The target was an endonuclease from the Bacteroidota/Chlorobiota group, possibly a single domain of it.

Target sequence: MFQVYALYSPRFDEIYIGYSTNAKKRLASHNNERNKSYTKRYRPWKIVFTEEFDTRSEAMRRERELKTAKGREYVWSKVKEMFG

Starting minibinder, 75 residues: QPLRLTPEEHLAMLREFIRDFKEGEFEAGDGVDFVLINMTPEQREALPEEVKREIARTLREYDRRARERAAREAQ

Co-folded model of the target and the binder:
């Protein structure tokens, strides 16, 4: 089981899109003070949504779709619904 | 008020991620995607042409290598 997830940084008004087998664990990792990734700058991250897939390939394809101009519009509409 | 990044700051991040990717930092390809999804279409269009070409090259190679890794892990 793979999850595609979208995160929002209220502090910077930025989104992040990724996939994993455990989106809640990945959210905690992004928010950890020991985070050494470029995403640490934008903490705290809040989850916007997750989508579940049976295979890694399906999740990777969906992640790519969400990173297109149309996919970006969809993600930002969800951010507005939850945080707007 | 959000602490929004300027277009100049986004461009600087793109140049750094592209450089890091060329130097072997595979995860820098993810950083290129991250900057792009947070830019407007107008901001992306305004990027220097050489940067647009480098972005395309970087993302194509990043995507290819990511798919290869996923295929090996599935075996």
């Amino acid at each position: 089981m793979f999850q595609v997830y979208a995160l929002y940084s209220p502090r910077f008004d930025e989104i992040y899109i990724g996939y994993s087998t455990n989106a809640k664990k990945r959210l905690a990792s992004h928010n950890n003070e020991r985070n050494k990734s470029y995403t640490k700058r934008y903490r705290p991250w809040k989850i916007v949504f997750t989508e579940e897939f049976d295979t890694r390939s399906e999740a990777m394809r969906r992640e790519r779709e969400l990173k297109t101009a149309k996919g970006r519009e969809y993600v930002w509409s969800k951010v507005k619904e939850m945080f707007g | 008020q959000p602490l929004r990044l300027t277009p100049e700051e986004h461009l600087a991040m793109l140049r750094e991620f592209i450089r890091d990717f060329k130097e072997g930092e595979f995860e820098a390809g993810d950083g290129v995607d991250f900057v792009l999804i947070n830019m407007t279409p107008e901001q992306r269009e305004a990027l220097p042409e050489e940067v647009k070409r480098e972005i395309a090259r970087t993302l194509r190679e990043y995507d290819r290598r990511a798919r290869e890794r996923a295929a090996r892990e599935a075996q």

The site centered on the target's strand from Asp13 to Ile17, together with Tyr38, Tyr42 and Trp45, and extended to the basic residues Arg56, Arg64, Lys67 and Arg72. All structures were computed, and every statement about binding came from a prediction of interface quality rather than a measurement. Each design was made from the baseline, the best design up to that point, and compared with it.

## Design 1: R67N

R67N, in the binder's fourth helix, was predicted to be neutral. Arginine and asparagine both only grazed the target's Met60, suggesting that little depended on this position. The starting design remained the baseline.

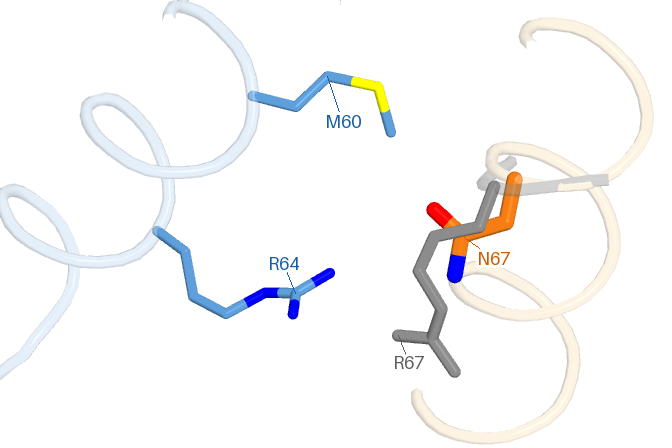
R67N near target Met60 and Arg64, with the old side chain gray, the new one orange and target residues blue. Only one of the repeated predictions is pictured each time, with dashes for its possible hydrogen bonds; the description keeps to bonds found in a majority of the models.

## Design 2: N38K

With N38K in helix 2, predicted affinity decreased sharply. The binder's Asn38 had hydrogen-bonded to the target's Glu14 and the backbone of Ile15. The variant could not be placed reliably, perhaps because a long lysine cannot reproduce the bonding geometry of a short amide.

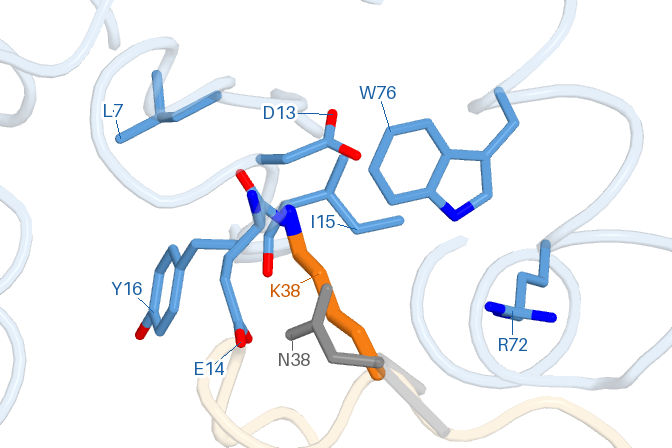
N38K overlaid on the baseline pose, near target Glu14 and Ile15.

## Design 3: D33W and N38L

The helix 2 pair D33W and N38L was expected to hurt greatly. The binder's Asp33 had formed salt bridges with target Arg64 and Lys67, and leucine lacks the hydrogen-bonding amide of Asn38. No dependable pose emerged, and the two effects could not be separated.

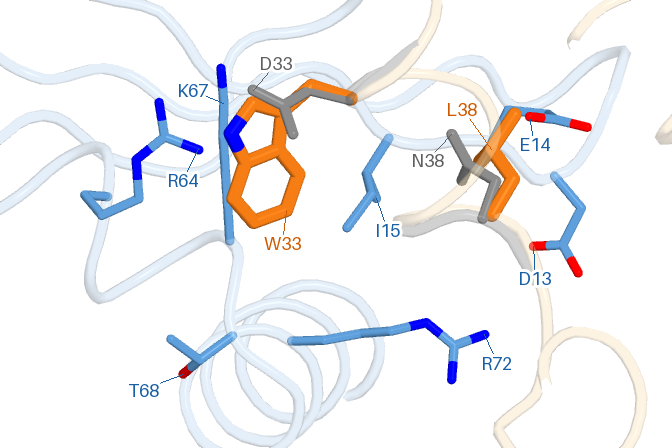
D33W and N38L overlaid on the baseline pose, near target Glu14, Ile15, Arg64 and Lys67.

## Design 4: D33Y

D33Y was predicted to boost binding and entered the baseline. Tyrosine gave up the salt bridges to the target's Arg64 and Lys67 and lay against both residues instead. Their long side chains offer carbon surface as well as charge, which may have suited a ring better.

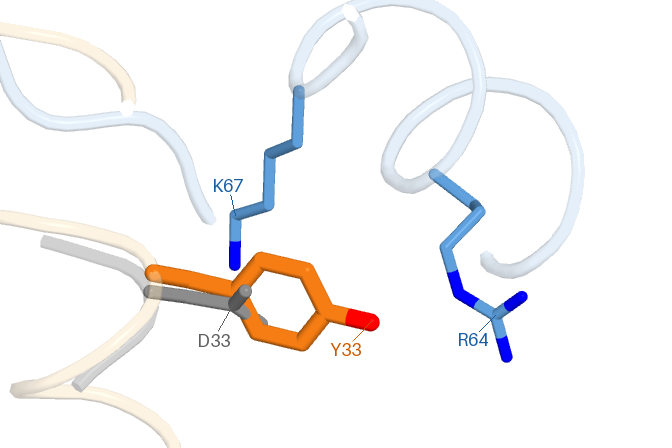
D33Y beside target Arg64 and Lys67.

## Design 5: M13Q

M13Q, in helix 1, increased predicted affinity and was carried forward. Methionine had hardly reached the target's Tyr42, whereas glutamine hydrogen-bonded to it. A polar partner for the tyrosine hydroxyl plausibly outweighed the contacts that binder Asp30 lost with target Tyr16 and Tyr38.

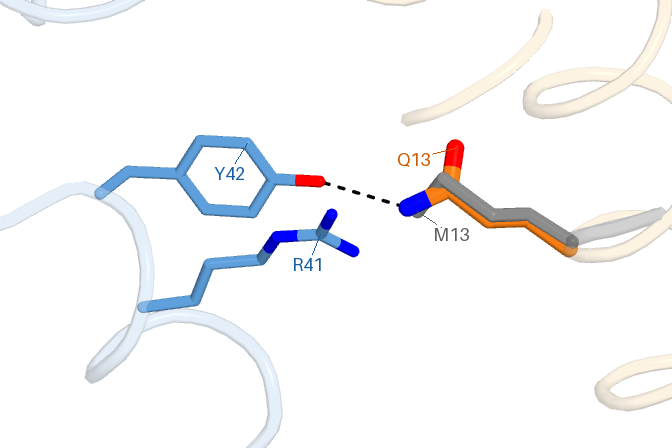
M13Q beside target Arg41 and Tyr42.

## Design 6: F34G

In helix 2, F34G was predicted to be highly deleterious. The binder's Phe34 had nestled among the target's Ile15, Tyr16, Tyr38, Tyr42 and Trp45. Glycine only brushed Ile15 and Tyr38, presumably leaving this aromatic pocket unfilled.

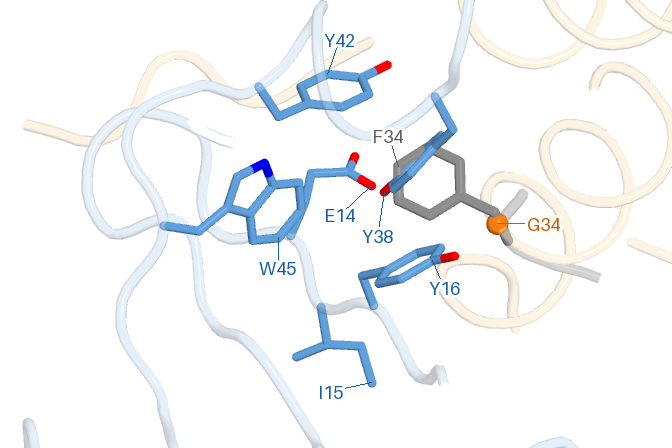
F34G among target Ile15, Tyr16, Tyr38, Tyr42 and Trp45.

## Design 7: F17Y and D63Y

Combining F17Y in helix 1 with D63Y in helix 4 decreased predicted affinity substantially. Binder position 17 still rested on target Tyr38, while position 63 exchanged its salt bridge with target Arg64 for packing. Losing the charge pair was a possible cause, but neither mutation was tested alone.

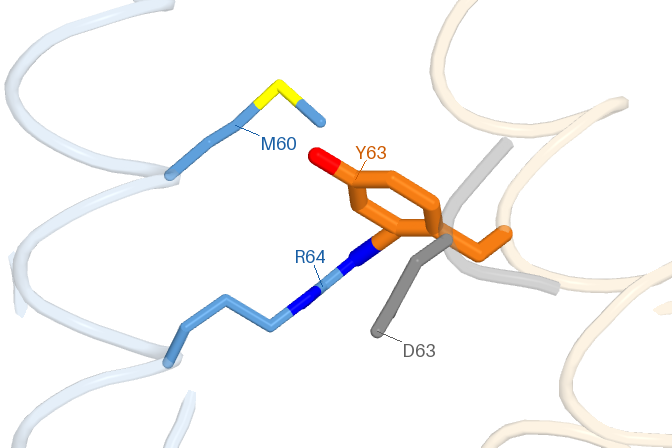
D63Y beside target Met60 and Arg64.

## Design 8: H10R and P41D

H10R in helix 1 and P41D in helix 3 were together predicted to be beneficial, and both joined the baseline. Arginine turned a hydrogen bond with the target's Glu14 into a salt bridge. Aspartate formed another with target Arg72, which proline had scarcely contacted, although binder Ile37 and Met39 lost their backbone hydrogen bonds to it. Better charge matching was the likely reason, with each mutation's share unknown.

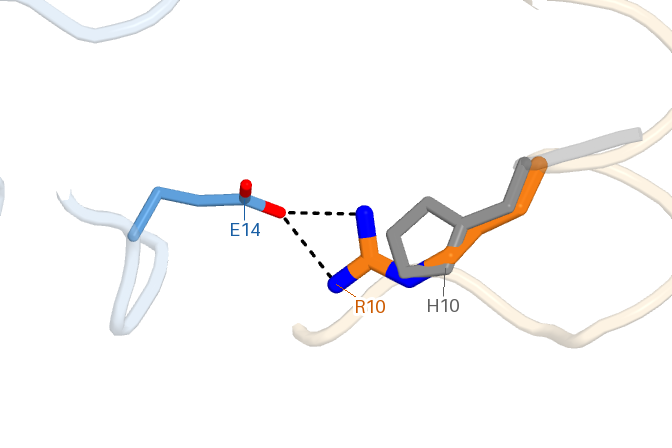
H10R beside target Glu14.

## Design 9: F34Y and D63G

F34Y with D63G was predicted to diminish binding severely. Tyrosine stayed in the target's aromatic pocket and hydrogen-bonded to Glu14, but lost contact with Ile15. Glycine removed the salt bridge to target Arg64 and may also have loosened helix 4. Either mutation could have contributed.

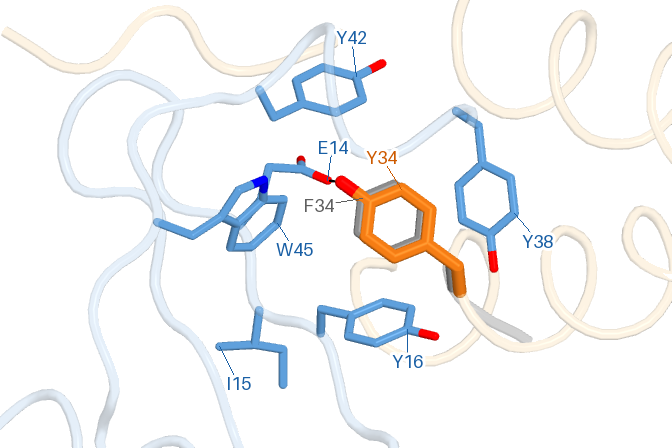
F34Y among target Glu14, Ile15, Tyr16, Tyr38, Tyr42 and Trp45.

## Design 10: D30Y

D30Y, in helix 2, was expected to hurt considerably. The binder's Asp30 had hydrogen-bonded to target Tyr16 and Tyr38 and paired with Lys67, despite lying near the acidic Glu63. Tyrosine leaned against Tyr16 and Lys67 and hydrogen-bonded to Glu63 and the target's Ile17 backbone, apparently a poor substitute for the carboxylate's network.

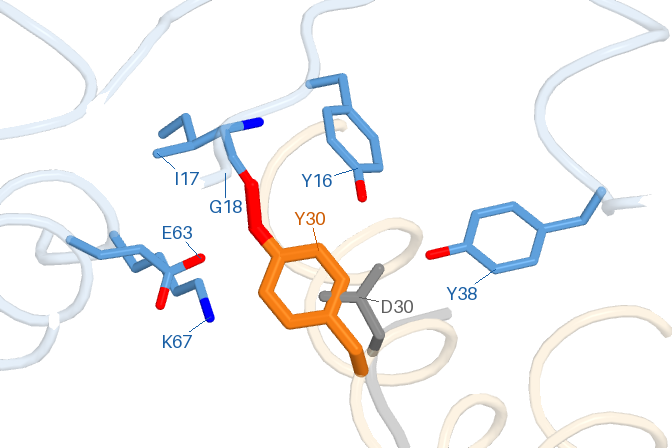
D30Y among target Tyr16, Ile17, Tyr38, Glu63 and Lys67.

## Design 11: I37L

I37L, also in helix 2, left predicted affinity essentially unchanged and was not kept. Both isomers contacted the target's Ile15, Ile17, Lys67 and Arg72, so this patch seemed indifferent to where the side chain branched.

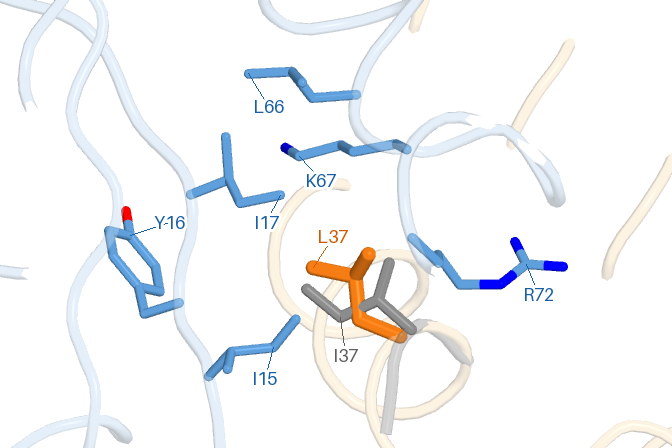
I37L among target Ile15, Ile17, Lys67 and Arg72.

## Design 12: F34T and I37F

Together, F34T and I37F were predicted to be strongly deleterious. Threonine reached only Tyr16 and Tyr38 in the target's pocket, and binder Asp30 lost its hydrogen bonds to Tyr38. Phenylalanine at 37 kept the existing contacts and added target Val75. An underfilled pocket was the likelier cause, though neither mutation was isolated.

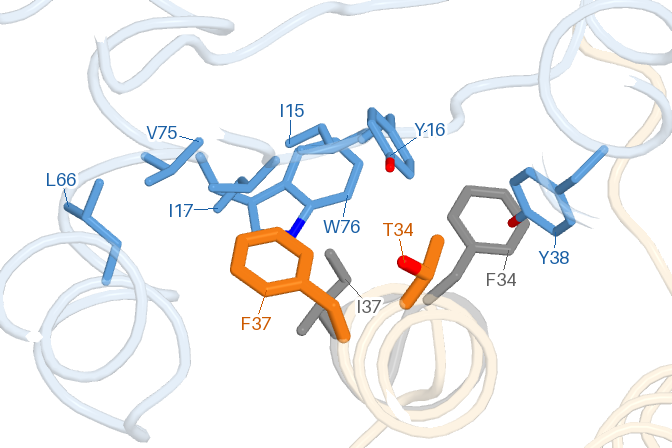
F34T and I37F near target Ile15, Tyr16, Ile17, Tyr38 and Val75.

## Design 13: F34L

F34L decreased predicted affinity. Leucine retained the target's Tyr16, Tyr38 and Tyr42 but lost Glu14, Ile15 and Trp45. A smaller hydrophobic side chain appeared to do only part of the flat ring's job.

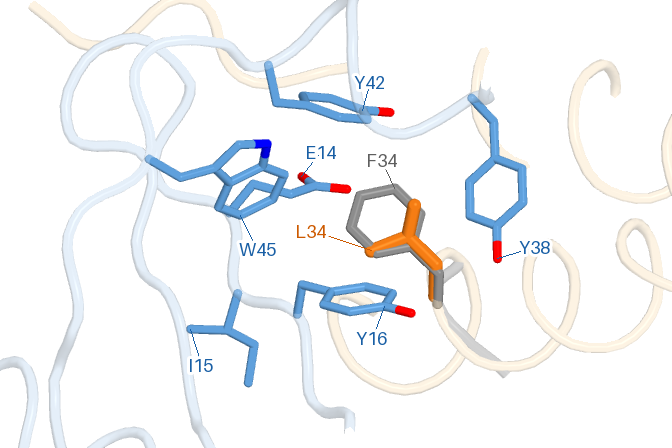
F34L among target Ile15, Tyr16, Tyr38, Tyr42 and Trp45.

## Design 14: L5D and T6S

In the binder's N-terminal loop, L5D plus T6S was expected to hurt. Leucine had rested against the target's Phe12. Aspartate instead formed a salt bridge with target Arg41 and a hydrogen bond with Tyr42, but sat near the like-charged Glu14. Position 6 had no lasting contact before or after, so lost packing or repulsion at position 5 seemed the more probable explanation.

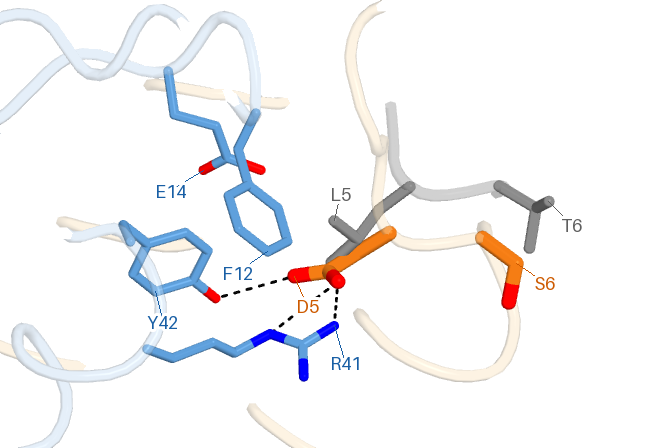
L5D and T6S near target Phe12, Glu14, Arg41 and Tyr42.

## Design 15: Q13Y

Q13Y was predicted to diminish binding. The hydrogen bond from this helix 1 position moved from the target's Tyr42 to Arg41. Methionine had also lacked the Tyr42 bond and fared worse than glutamine, supporting the value of that particular contact.

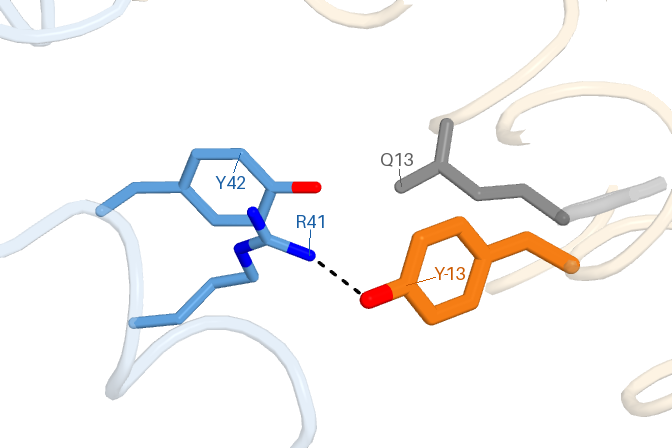
Q13Y beside target Arg41 and Tyr42.

## Design 16: F34Y

With F34Y alone, predicted affinity decreased steeply, so this mutation sufficed for a large loss without D63G. Tyrosine again hydrogen-bonded to target Glu14, and here lost both Ile15 and Trp45. Accommodating the hydroxyl may have shifted the ring out of its best fit.

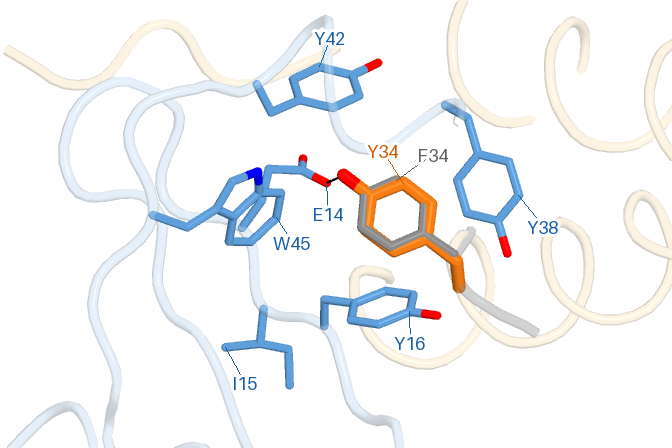
F34Y among target Glu14, Ile15, Tyr16, Tyr38, Tyr42 and Trp45.

## Design 17: L5R and R44W

Pairing L5R with R44W, in helix 3, was predicted to be deleterious. Arginine at 5 left the target's Phe12 and hydrogen-bonded to Tyr42, close to the like-charged Arg41. Tryptophan removed a positive charge near target Arg72 but found no stable contact. Both charged replacements of binder Leu5 had given up Phe12, a suggestive pattern, though each came with another mutation.

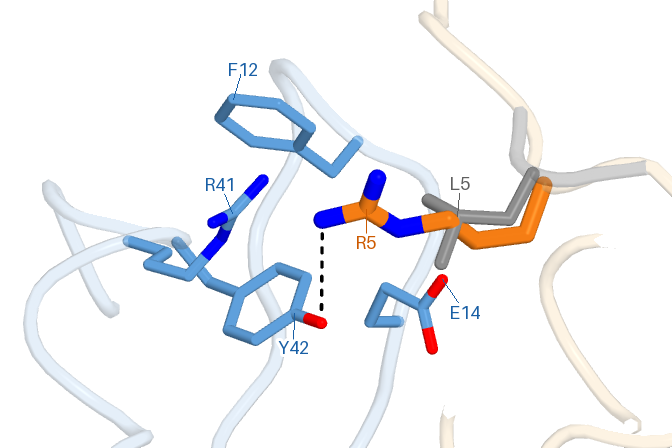
L5R near target Phe12, Glu14, Arg41 and Tyr42.

## Design 18: N38D

N38D was expected to hurt severely. As with lysine and leucine here, the binder's placement became uncertain. Aspartate matches asparagine's size but cannot donate a side-chain hydrogen bond, and would bring negative charge beside target Glu14. The amide itself therefore seemed to matter.

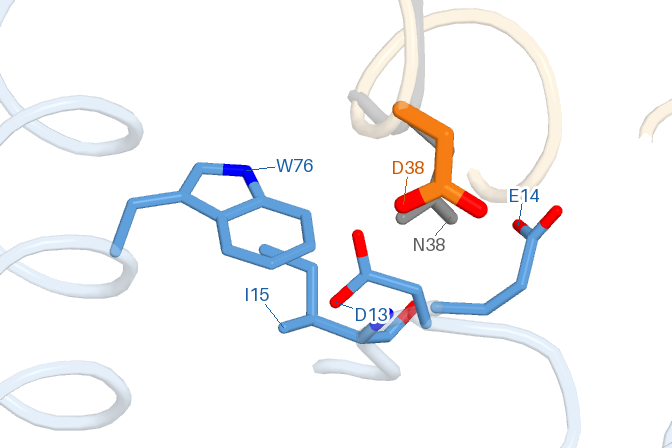
N38D overlaid on the baseline pose, near target Asp13, Glu14 and Ile15.

## Design 19: D30V

D30V brought a large decrease in predicted affinity. Valine merely sat against the target's Tyr16, without the hydrogen bonds to Tyr16 and Tyr38 or the salt bridge to Lys67. As with tyrosine, any relief of repulsion from target Glu63 apparently could not repay that loss.

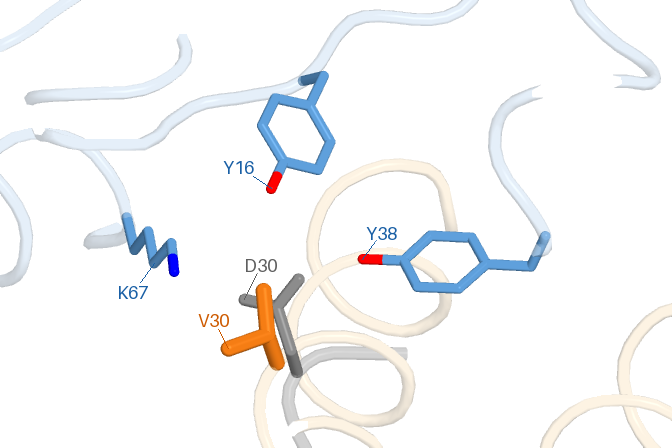
D30V beside target Tyr16, Tyr38 and Lys67.

## The resulting binder

The best was design 8, which carried H10R, M13Q, D33Y and P41D and was predicted to bind far better than the start, with a confidently modelled interface.

Final sequence: QPLRLTPEERLAQLREFIRDFKEGEFEAGDGVYFVLINMTDEQREALPEEVKREIARTLREYDRRARERAAREAQ

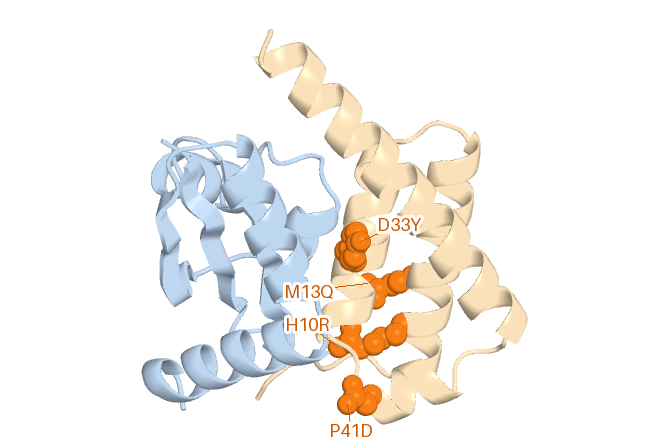
The final complex, with the target pale blue, the binder pale orange and the mutated side chains as orange spheres.

## What the target wanted

The predictions favored a binder anchored by three residues of helix 2. Phe34 filled the aromatic pocket, Asp30 linked the target's Tyr16, Tyr38 and Lys67, and Asn38 bonded to the target strand at Glu14 and Ile15. Beside them, binder position 37 accepted isoleucine or leucine, and position 33 did better with tyrosine than aspartate.

Around that core, the predictions favored glutamine at 13 facing target Tyr42 and, as a pair, arginine at 10 and aspartate at 41 opposite target Glu14 and Arg72. Keeping the binder's Leu5 and Asp63 also looked preferable, on the weaker evidence of double mutations.

They disfavored shrinking Phe34 or adding a hydroxyl to it, removing the carboxylate at 30, and replacing the amide at 38, even with a group of similar size. New hydrogen bonds did not compensate for disturbing these anchors.